# Antibody variants against the nucleoid-associated protein YbaB

The target was the nucleoid-associated protein YbaB from Mycobacteriaceae: MSECRGDPRQWIREYQDRLEVLGQRAQYVQQTVGLVRGHAKDDVGVAVTVGSGGRIEALDLDESTLSMDARDLSAIITRTIAAAQVNAASQIHSTLHDLTGDGPAMDYVKGYLDGGHLGEGDHLGPDS

The starting antibody Fv, numbered sequentially along each chain, was: VH: QVQLVQSGAEVKKPGASVKVSCKASGWSFGAYGIHWVRQAPGQGLEWMGRIKIGNGDTKYAPRLQDRVTMTRDTSTSTVYMELSSLRSEDTAVYYCARAETTGIDYWGQGTTVTVSS VL: DVVMTQSPLSLPVTLGQPASISCKSSQSVTDEMGESYLNWFQQRPGQSPRRLIYWGSARASGVPDRFSGSGSGTDFTLKISRVEAEDVGVYYCMQYDEWPHTFGQGTRLEIK

In silico complex, binder last:
């Protein structure tokens, strides 16, 4: 009975240690994912780089694109931005898998890439 | 729906020229590049060149650059590939294909060109 | 020109079994940001090629999930987890990093 619960102060310390490890792991994952960049280069002469959050960081145009109709150029730019954002999501997926394996974060990224919804992540409780 | 519809089969003699058409529909014509790829009977795929539809700018495979010309007509949404000084080795199926950030994404049905004496 | 080398060139496979096709390039087709400029195409008998994979590993819309691409730099692999009768045909890799764009020799997949 009392041996099943143990010392309450020890339980609190073990809980706090687990939270610290989770915090350190989360910080490492966030820092590593934050370095991921997405890139897309269109055949016609547009290139886009986005950050891990999808913010446009670079837009490069070949000089030859300046002779195009504005509507066509706008379509290419929009298409290339979307492709760069998909590329970033794919690289985040690969980075998360390398760091964490399968779990709730990976399920979310897979859902975004597939347009679907995945189940909840693994629980670390005692043997299930 | 994205479509690339090519002109019909051609039979040519050595030394002649052939001009294959590729009519595009289902997208903004000027916003893409069109590539040409050929396949000799029983053989693999050979990239021939690309035209940027928006401005007509071209890039040709070095092996073919003296003989190949690619043009477009924006009023009919059609690109053309012309190969001159035909040889028996030019007997092939000629494909047009659309390309963008993910490489080649759609192919025409192909046009058979037979070069025989 | 970037040389693309496929192996095997002929691949007999039993229905329902996995298949794996290698494509190696003479120079990296992956940029500093990790994007690979590599397509995989399927050509069924008597048909035009059809795109399976782009960026080396991304599956194109409408392509069954038994197809997967992997690799980077100079080494790429196309896998089919369970071969079906409709998978018979020739498979090509193509790099679109450099001009001219170049194809592998093709791998003929047959049901044995």
């Amino acid at each position: 009975m009392s041996e099943c619960r143990g010392d309450p102060r020890q339980w609190i310390r073990e809980y706090q240690d687990r939270l610290e490890v989770l915090g350190q792991r989360a910080q490492y994952v966030q820092q590593t994912v934050g370095l991921v960049r997405g890139h897309a280069k269109d055949d016609v002469g547009v290139a886009v780089t986005v950050g891990s959050g999808g913010r446009i960081e670079a837009l490069d145009l070949d000089e030859s694109t300046l002779s195009m109709d504005a509507r066509d150029l706008s379509a290419i730019i929009t298409r290339t931005i979307a492709a760069a954002q998909v590329n970033a999501a794919s690289q985040i997926h690969s980075t998360l898998h390398d760091l964490t394996g399968d779990g709730p974060a990976m399920d979310y990224v897979k859902g975004y890439l597939d347009g679907g919804h995945l189940g909840e992540g693994d629980h670390l409780g005692p043997d299930s | 729906q994205v479509q690339l519809v090519q002109s019909g089969a051609e039979v040519k003699k050595p030394g002649a020229s052939v001009k294959v058409s590729c009519k595009a529909s289902g997208w903004s014509f000027g916003a893409y590049g069109i590539h040409w790829v050929r396949q000799a009977p029983g053989q693999g795929l050979e990239w021939m060149g690309r035209i940027k539809i928006g401005n007509g700018d071209t890039k040709y495979a070095p092996r073919l650059q003296d003989r190949v010309t690619m043009t477009r007509d924006t009023s009919t949404s059609t690109v053309y590939m012309e190969l001159s000084s035909l040889r028996s080795e030019d007997t092939a199926v000629y494909y047009c294909a659309r390309a963008e950030t993910t490489g080649i994404d759609y192919w025409g049905q192909g046009t058979t060109v037979t070069v025989s004496s | 020109d970037v040389v693309m080398t496929q192996s095997p060139l002929s691949l007999p496979v039993t229905l329902g079994q996995p298949a794996s096709i290698s494509c190696k390039s003479s120079q990296s087709v992956t940029d500093e940001m990790g994007e690979s400029y590599l397509n995989w195409f399927q050509q069924r008998p008597g048909q035009s090629p059809r795109r399976l994979i782009y960026w080396g590993s991304a599956r194109a819309s409408g392509v069954p999930d038994r197809f997967s691409g992997s690799g980077s730099g100079t080494d790429f692999t196309l896998k089919i987890s369970r071969v079906e009768a409709e998978d018979v045909g020739v498979y090509y890799c193509m790099q679109y990093d450099e001009w001219p764009h170049t194809f592998g020799q093709g791998t003929r997949l047959e049901i044995k």

All structures and binding outcomes described here were computed, and none was measured.

## 1. H:G54->F

The first replacement was H:G54->F in CDR-H2 (H: and L: mark the antibody's heavy and light chains, and target residues have no prefix). The glycine had only grazed M68. Predicted binding improved, and this mutant became the reference.

The phenyl ring lay against V44, S64, T65 and M68, probably covering nonpolar surface that glycine had left exposed. The pose shifted, bringing L:W99 against D43 and moving H:A31 from I76 to D72, while H:H35 and H:K52 lost hydrogen bonds to D43 and the V44 backbone, respectively.

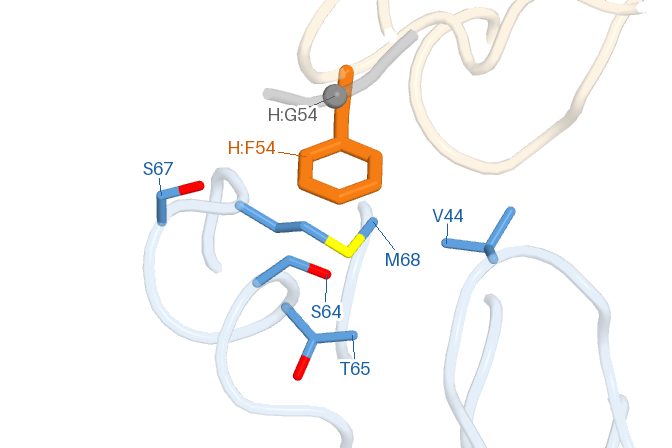
H:G54->F near V44, S64, T65 and M68, with the old side chain gray, the new one orange and target residues blue. These views use one predicted model apiece and draw its polar contacts as dashes; the text goes by what most predictions agree on, which may be fewer bonds.

## 2. H:Y32->Q + L:W99->Y

This mutant changed two aromatic residues: H:Y32 in CDR-H1, which rested on R79, and L:W99 in CDR-L3, which rested on D43. By the model, it was less likely to bind than the reference.

No reliable pose emerged, so the new contacts could not be read, and neither replacement could be blamed individually.

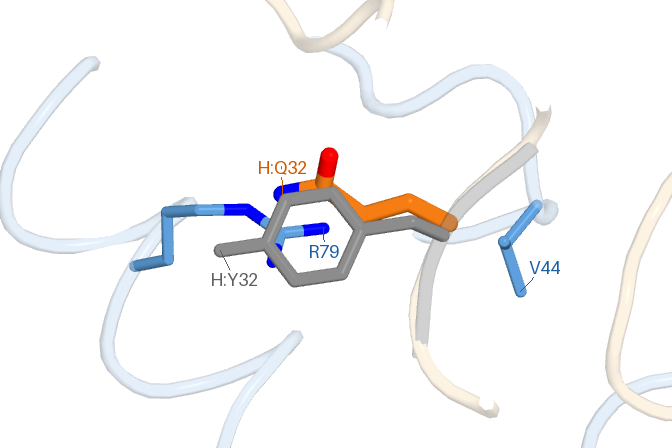
H:Y32->Q with target residues V44 and R79.

## 3. H:R50->G

H:R50 in CDR-H2 formed a salt bridge with D43. Replacing it with glycine was predicted to be harmful.

Glycine made no persistent contact, and the pose moved, separating H:K52 from V44 and L:W99 from D43. An unfavorable approach of H:E100 to D42 also disappeared, but did not compensate. Since charge and bulk were removed together, lost support for neighboring residues was as plausible a cause as the lost salt bridge.

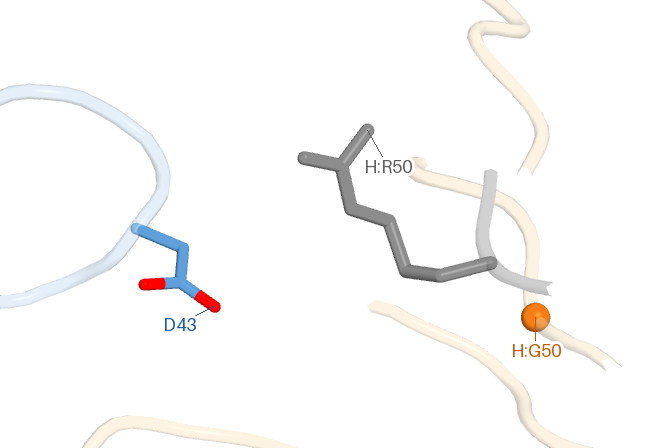
H:R50->G with target residue D43.

## 4. H:Y32->K

Here lysine took the place of the H:Y32 ring that lay against R79. The mutant was far inferior by the score.

The model could not place the antibody with confidence. A positive charge beside an arginine may have been unwelcome, in addition to the loss of aromatic packing.

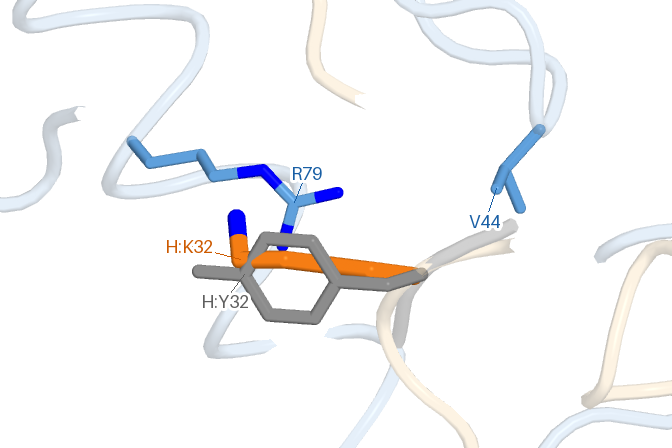
H:Y32->K, laid onto the reference pose, with V44 and R79.

## 5. H:F54->Y

This replacement added a hydroxyl to H:F54, the ring seated on V44, S64, T65 and M68. Predicted binding was greatly reduced.

There was no trustworthy pose to explain why. One possibility was that the site had neither room nor a hydrogen-bond partner for a polar group at the ring's tip.

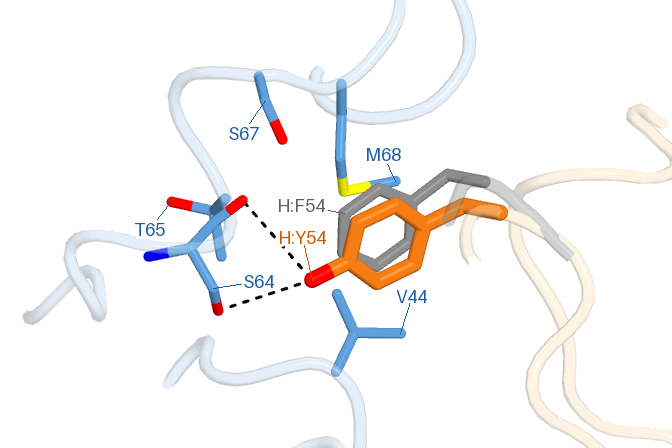
H:F54->Y with V44, S64, T65 and M68.

## 6. H:A31->L

Leucine replaced H:A31 in CDR-H1, which touched D72 and hydrogen-bonded to R79 through its backbone. The modelled interface deteriorated.

Leucine kept both interactions and also reached I76, and H:Y32 gained a hydrogen bond to R79. However, H:S28 lost its hydrogen bond to D72. The extra bulk may have displaced the loop enough to cost more than the added contacts returned.

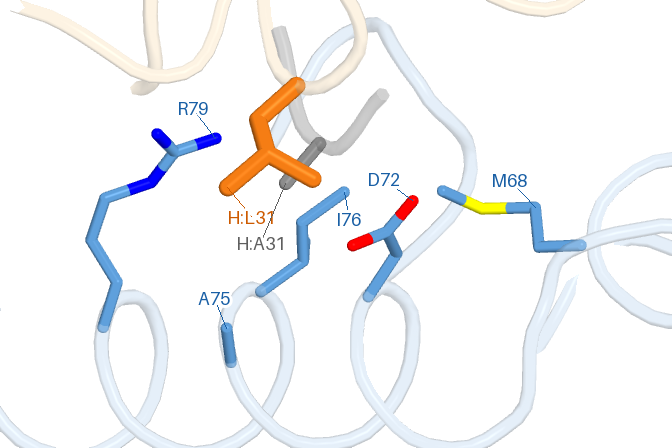
H:A31->L with D72, I76 and R79.

## 7. L:M33->H

In CDR-L1, L:M33 leaned on the target's H39 and was exchanged for histidine. The replacement was predicted to be helpful and joined H:F54 in the reference.

Histidine retained the packing and added a hydrogen bond to H39, with no changes elsewhere. An imidazole offers both a flat face and polar nitrogens, which probably suited this partner better than methionine did.

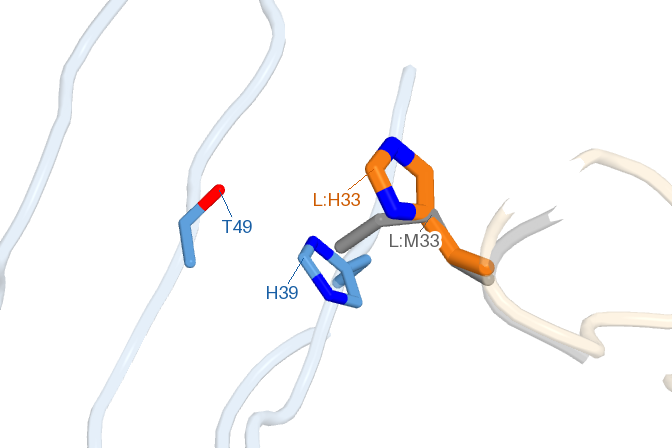
L:M33->H with target residues H39 and T49.

## 8. H:Y32->D

Aspartate was substituted for H:Y32, whose ring still packed against R79. This mutant was far less likely to bind, by the model.

The aspartate did form a salt bridge with R79, while H:A31 lost contact with D72. Charge pairing seemed a poor substitute for the broad ring, perhaps because a carboxylate is costly to strip of water and covers little of the arginine.

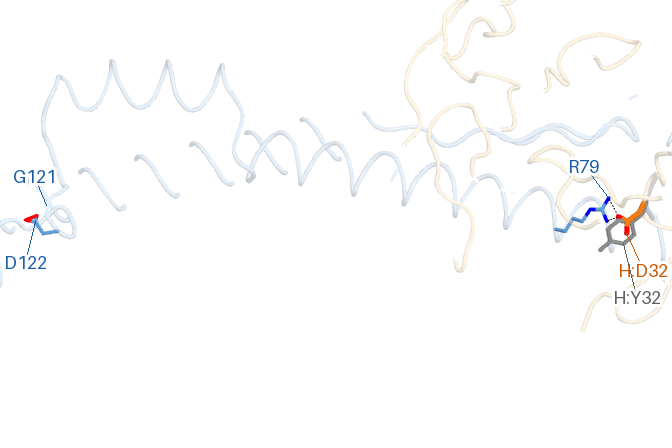
H:Y32->D with R79, G121 and D122.

## 9. L:E35->I + L:A58->Q

L:E35 in CDR-L1 only brushed H39, A40 and N87, and L:A58 in CDR-L2 had no consistent partner. With isoleucine and glutamine in their places, the modelled interface improved greatly, and both were carried into the reference.

L:I35 packed against H39 and N87, and L:Q58 hydrogen-bonded to S90. The pose also adjusted, so that H:T101 in CDR-H3 gained hydrogen bonds to D42 and R79 and contact with A83, while leaving K41. The benefit could have come from either replacement or both, possibly through this reseating of CDR-H3.

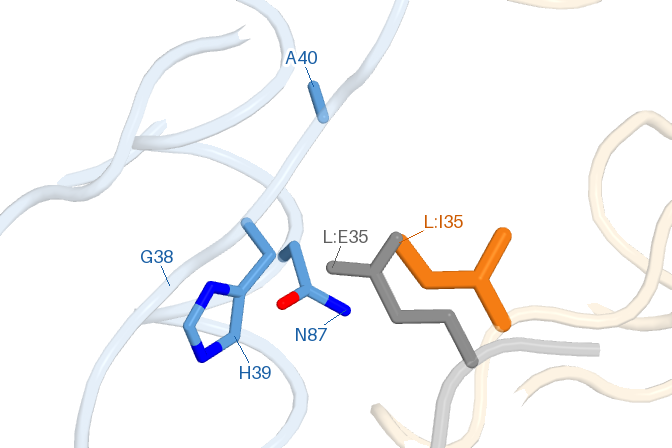
L:E35->I with H39, A40 and N87.

## 10. H:R50->H

Histidine replaced H:R50, the salt-bridge partner of D43. Predicted binding was essentially unchanged, and the reference kept its arginine.

Histidine made no lasting target contact, and both H:K52 and L:W99 stopped packing against D43. The salt bridge therefore looked dispensable, at least in this background. Compared with glycine, histidine may have preserved useful bulk or backbone stiffness, although the two were tested on different references.

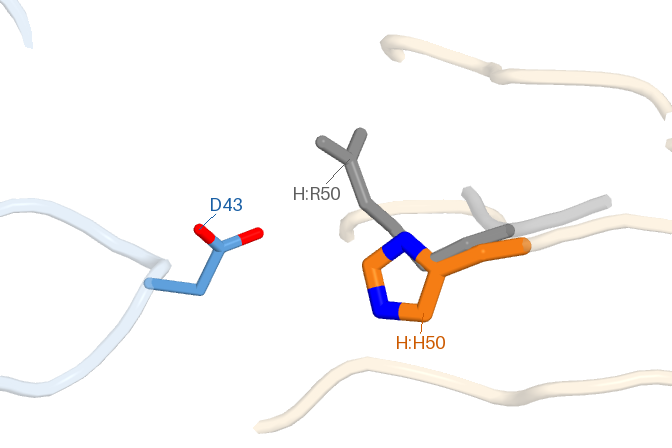
H:R50->H with target residue D43.

## 11. H:Y32->E

This mutant put glutamate, one methylene longer than aspartate, where H:Y32 met R79. It was inferior to the reference by the score.

A salt bridge to R79 formed, and contacts appeared between H:T101 and K41 and between L:S61 and E120. Against that, the backbone hydrogen bonds from H:A31 to R79 and from H:T101 to D42 were lost, as was H:K52 packing on V44. Together with the other replacements here, this suggested that the tyrosine's shape mattered more than complementary charge.

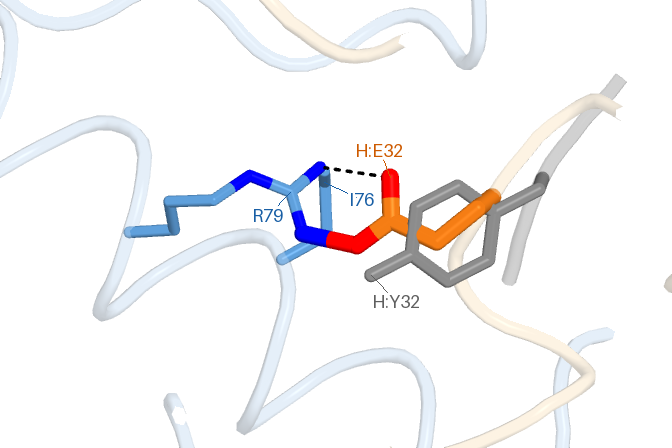
H:Y32->E with I76 and R79.

## 12. H:S28->T + H:A31->L

Both replacements enlarged CDR-H1 residues facing D72: H:S28 hydrogen-bonded to it, and H:A31 packed against it while its backbone held R79. Predicted binding fell sharply.

H:L31 kept the backbone bond and spread over D72, A75 and I76, but H:T28 had no stable contact. In the shifted pose, H:E100 left R79 and H:T101 lost its backbone bond to D42. Leucine had already been unfavorable alone, also with loss of the hydrogen bond to D72, so crowding was a reasonable guess. Threonine's share remained unresolved.

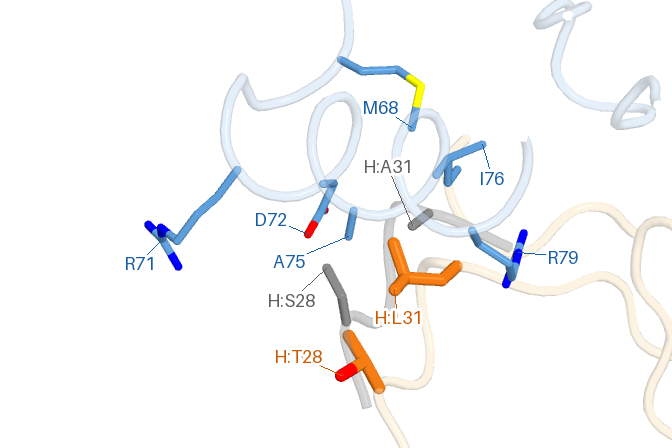
H:S28->T + H:A31->L with D72, A75, I76 and R79.

## 13. H:A31->T + H:T101->I

Threonine replaced H:A31, beside D72 and R79, and isoleucine replaced H:T101, which hydrogen-bonded to D42 and R79 and lay on D42, T80 and A83. The pair was predicted to be harmful.

H:T31 added contact with I76. H:I101 packed in much the same place as threonine but made none of its hydrogen bonds. The pose moved, giving H:E100 a salt bridge to R79 but drawing H:F54 off S64 and L:I35 off H39. The missing hydroxyl at H:101 was a plausible cause, though added bulk at H:31 could also have contributed.

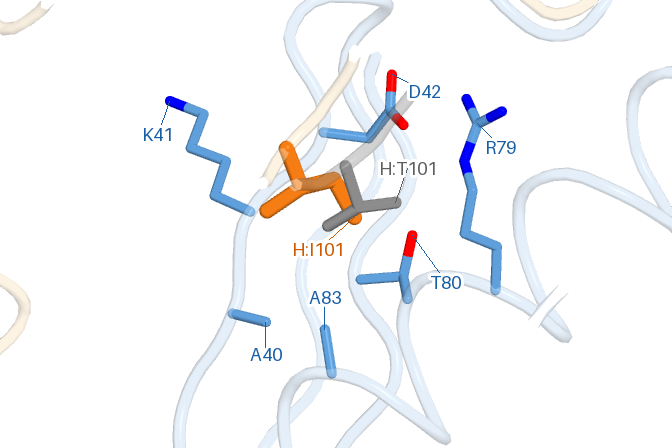
H:T101->I with D42, R79, T80 and A83.

## 14. H:F54->W + L:S61->T

Tryptophan replaced H:F54 on the patch formed by V44, S64, T65 and M68, and threonine replaced L:S61 in CDR-L2, which scarcely reached D122. The modelled interface deteriorated.

Tryptophan retained only V44 and M68, and L:T61 found no regular partner. As the pose shifted, H:T101 lost its packing on D42 and its hydrogen bond to R79. The indole may have been too large for the patch, but its effect was not separated from that of L:T61.

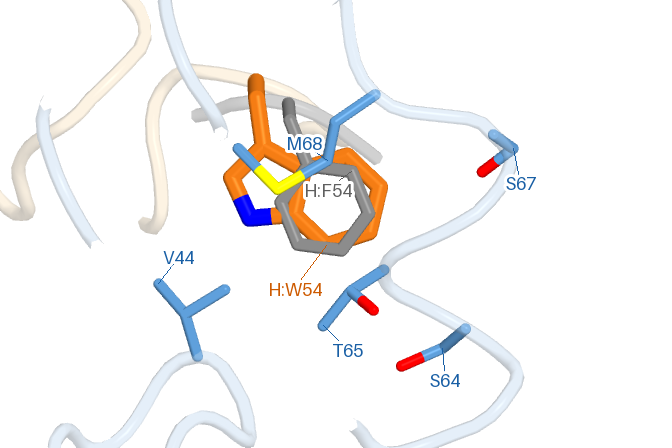
H:F54->W with V44, S64, T65 and M68.

## The best design and what the predictions favored

The best design was mutant 9, carrying H:G54->F + L:M33->H + L:E35->I + L:A58->Q. It was far superior to the start by the score, and its interface was predicted with confidence.

Its sequence was: VH: QVQLVQSGAEVKKPGASVKVSCKASGWSFGAYGIHWVRQAPGQGLEWMGRIKIFNGDTKYAPRLQDRVTMTRDTSTSTVYMELSSLRSEDTAVYYCARAETTGIDYWGQGTTVTVSS VL: DVVMTQSPLSLPVTLGQPASISCKSSQSVTDEHGISYLNWFQQRPGQSPRRLIYWGSQRASGVPDRFSGSGSGTDFTLKISRVEAEDVGVYYCMQYDEWPHTFGQGTRLEIK

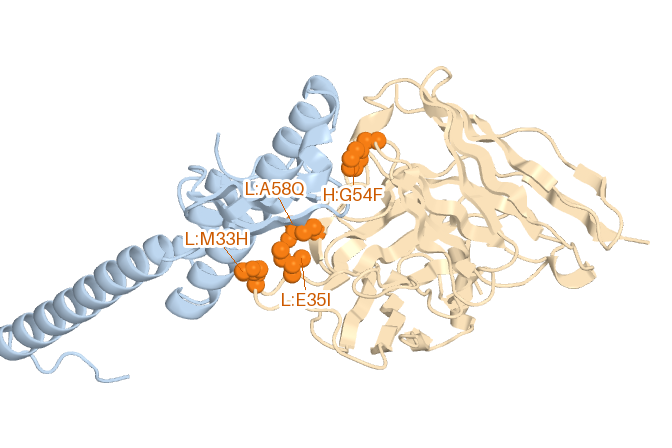
The whole final complex, with the target pale blue, the antibody pale orange and side chains that differ from the start as orange spheres.

On the heavy chain, the predictions favored phenylalanine at H:54 over V44, S64, T65 and M68, and tyrosine at H:32 against R79. Small residues suited the surface around D72, with serine at H:28 and alanine at H:31. Threonine at H:101 linked D42 and R79 by hydrogen bonds, although it was never varied alone. H:50 accepted arginine or histidine.

On the light chain, they favored histidine at L:33 to pack and hydrogen-bond with H39 and, as a pair, nonpolar isoleucine at L:35 and glutamine at L:58 reaching S90. Aromatic residues completed the modelled surface: L:Y37 on K41, L:W55 on A40, A83, V86 and N87, and L:W99 on D43.

The predictions argued against either charge at H:32, glycine at H:50, extra bulk at H:31, and tyrosine or, less certainly, tryptophan at H:54. A new salt bridge or a wider contact was not enough when it came at the expense of existing packing and hydrogen bonds.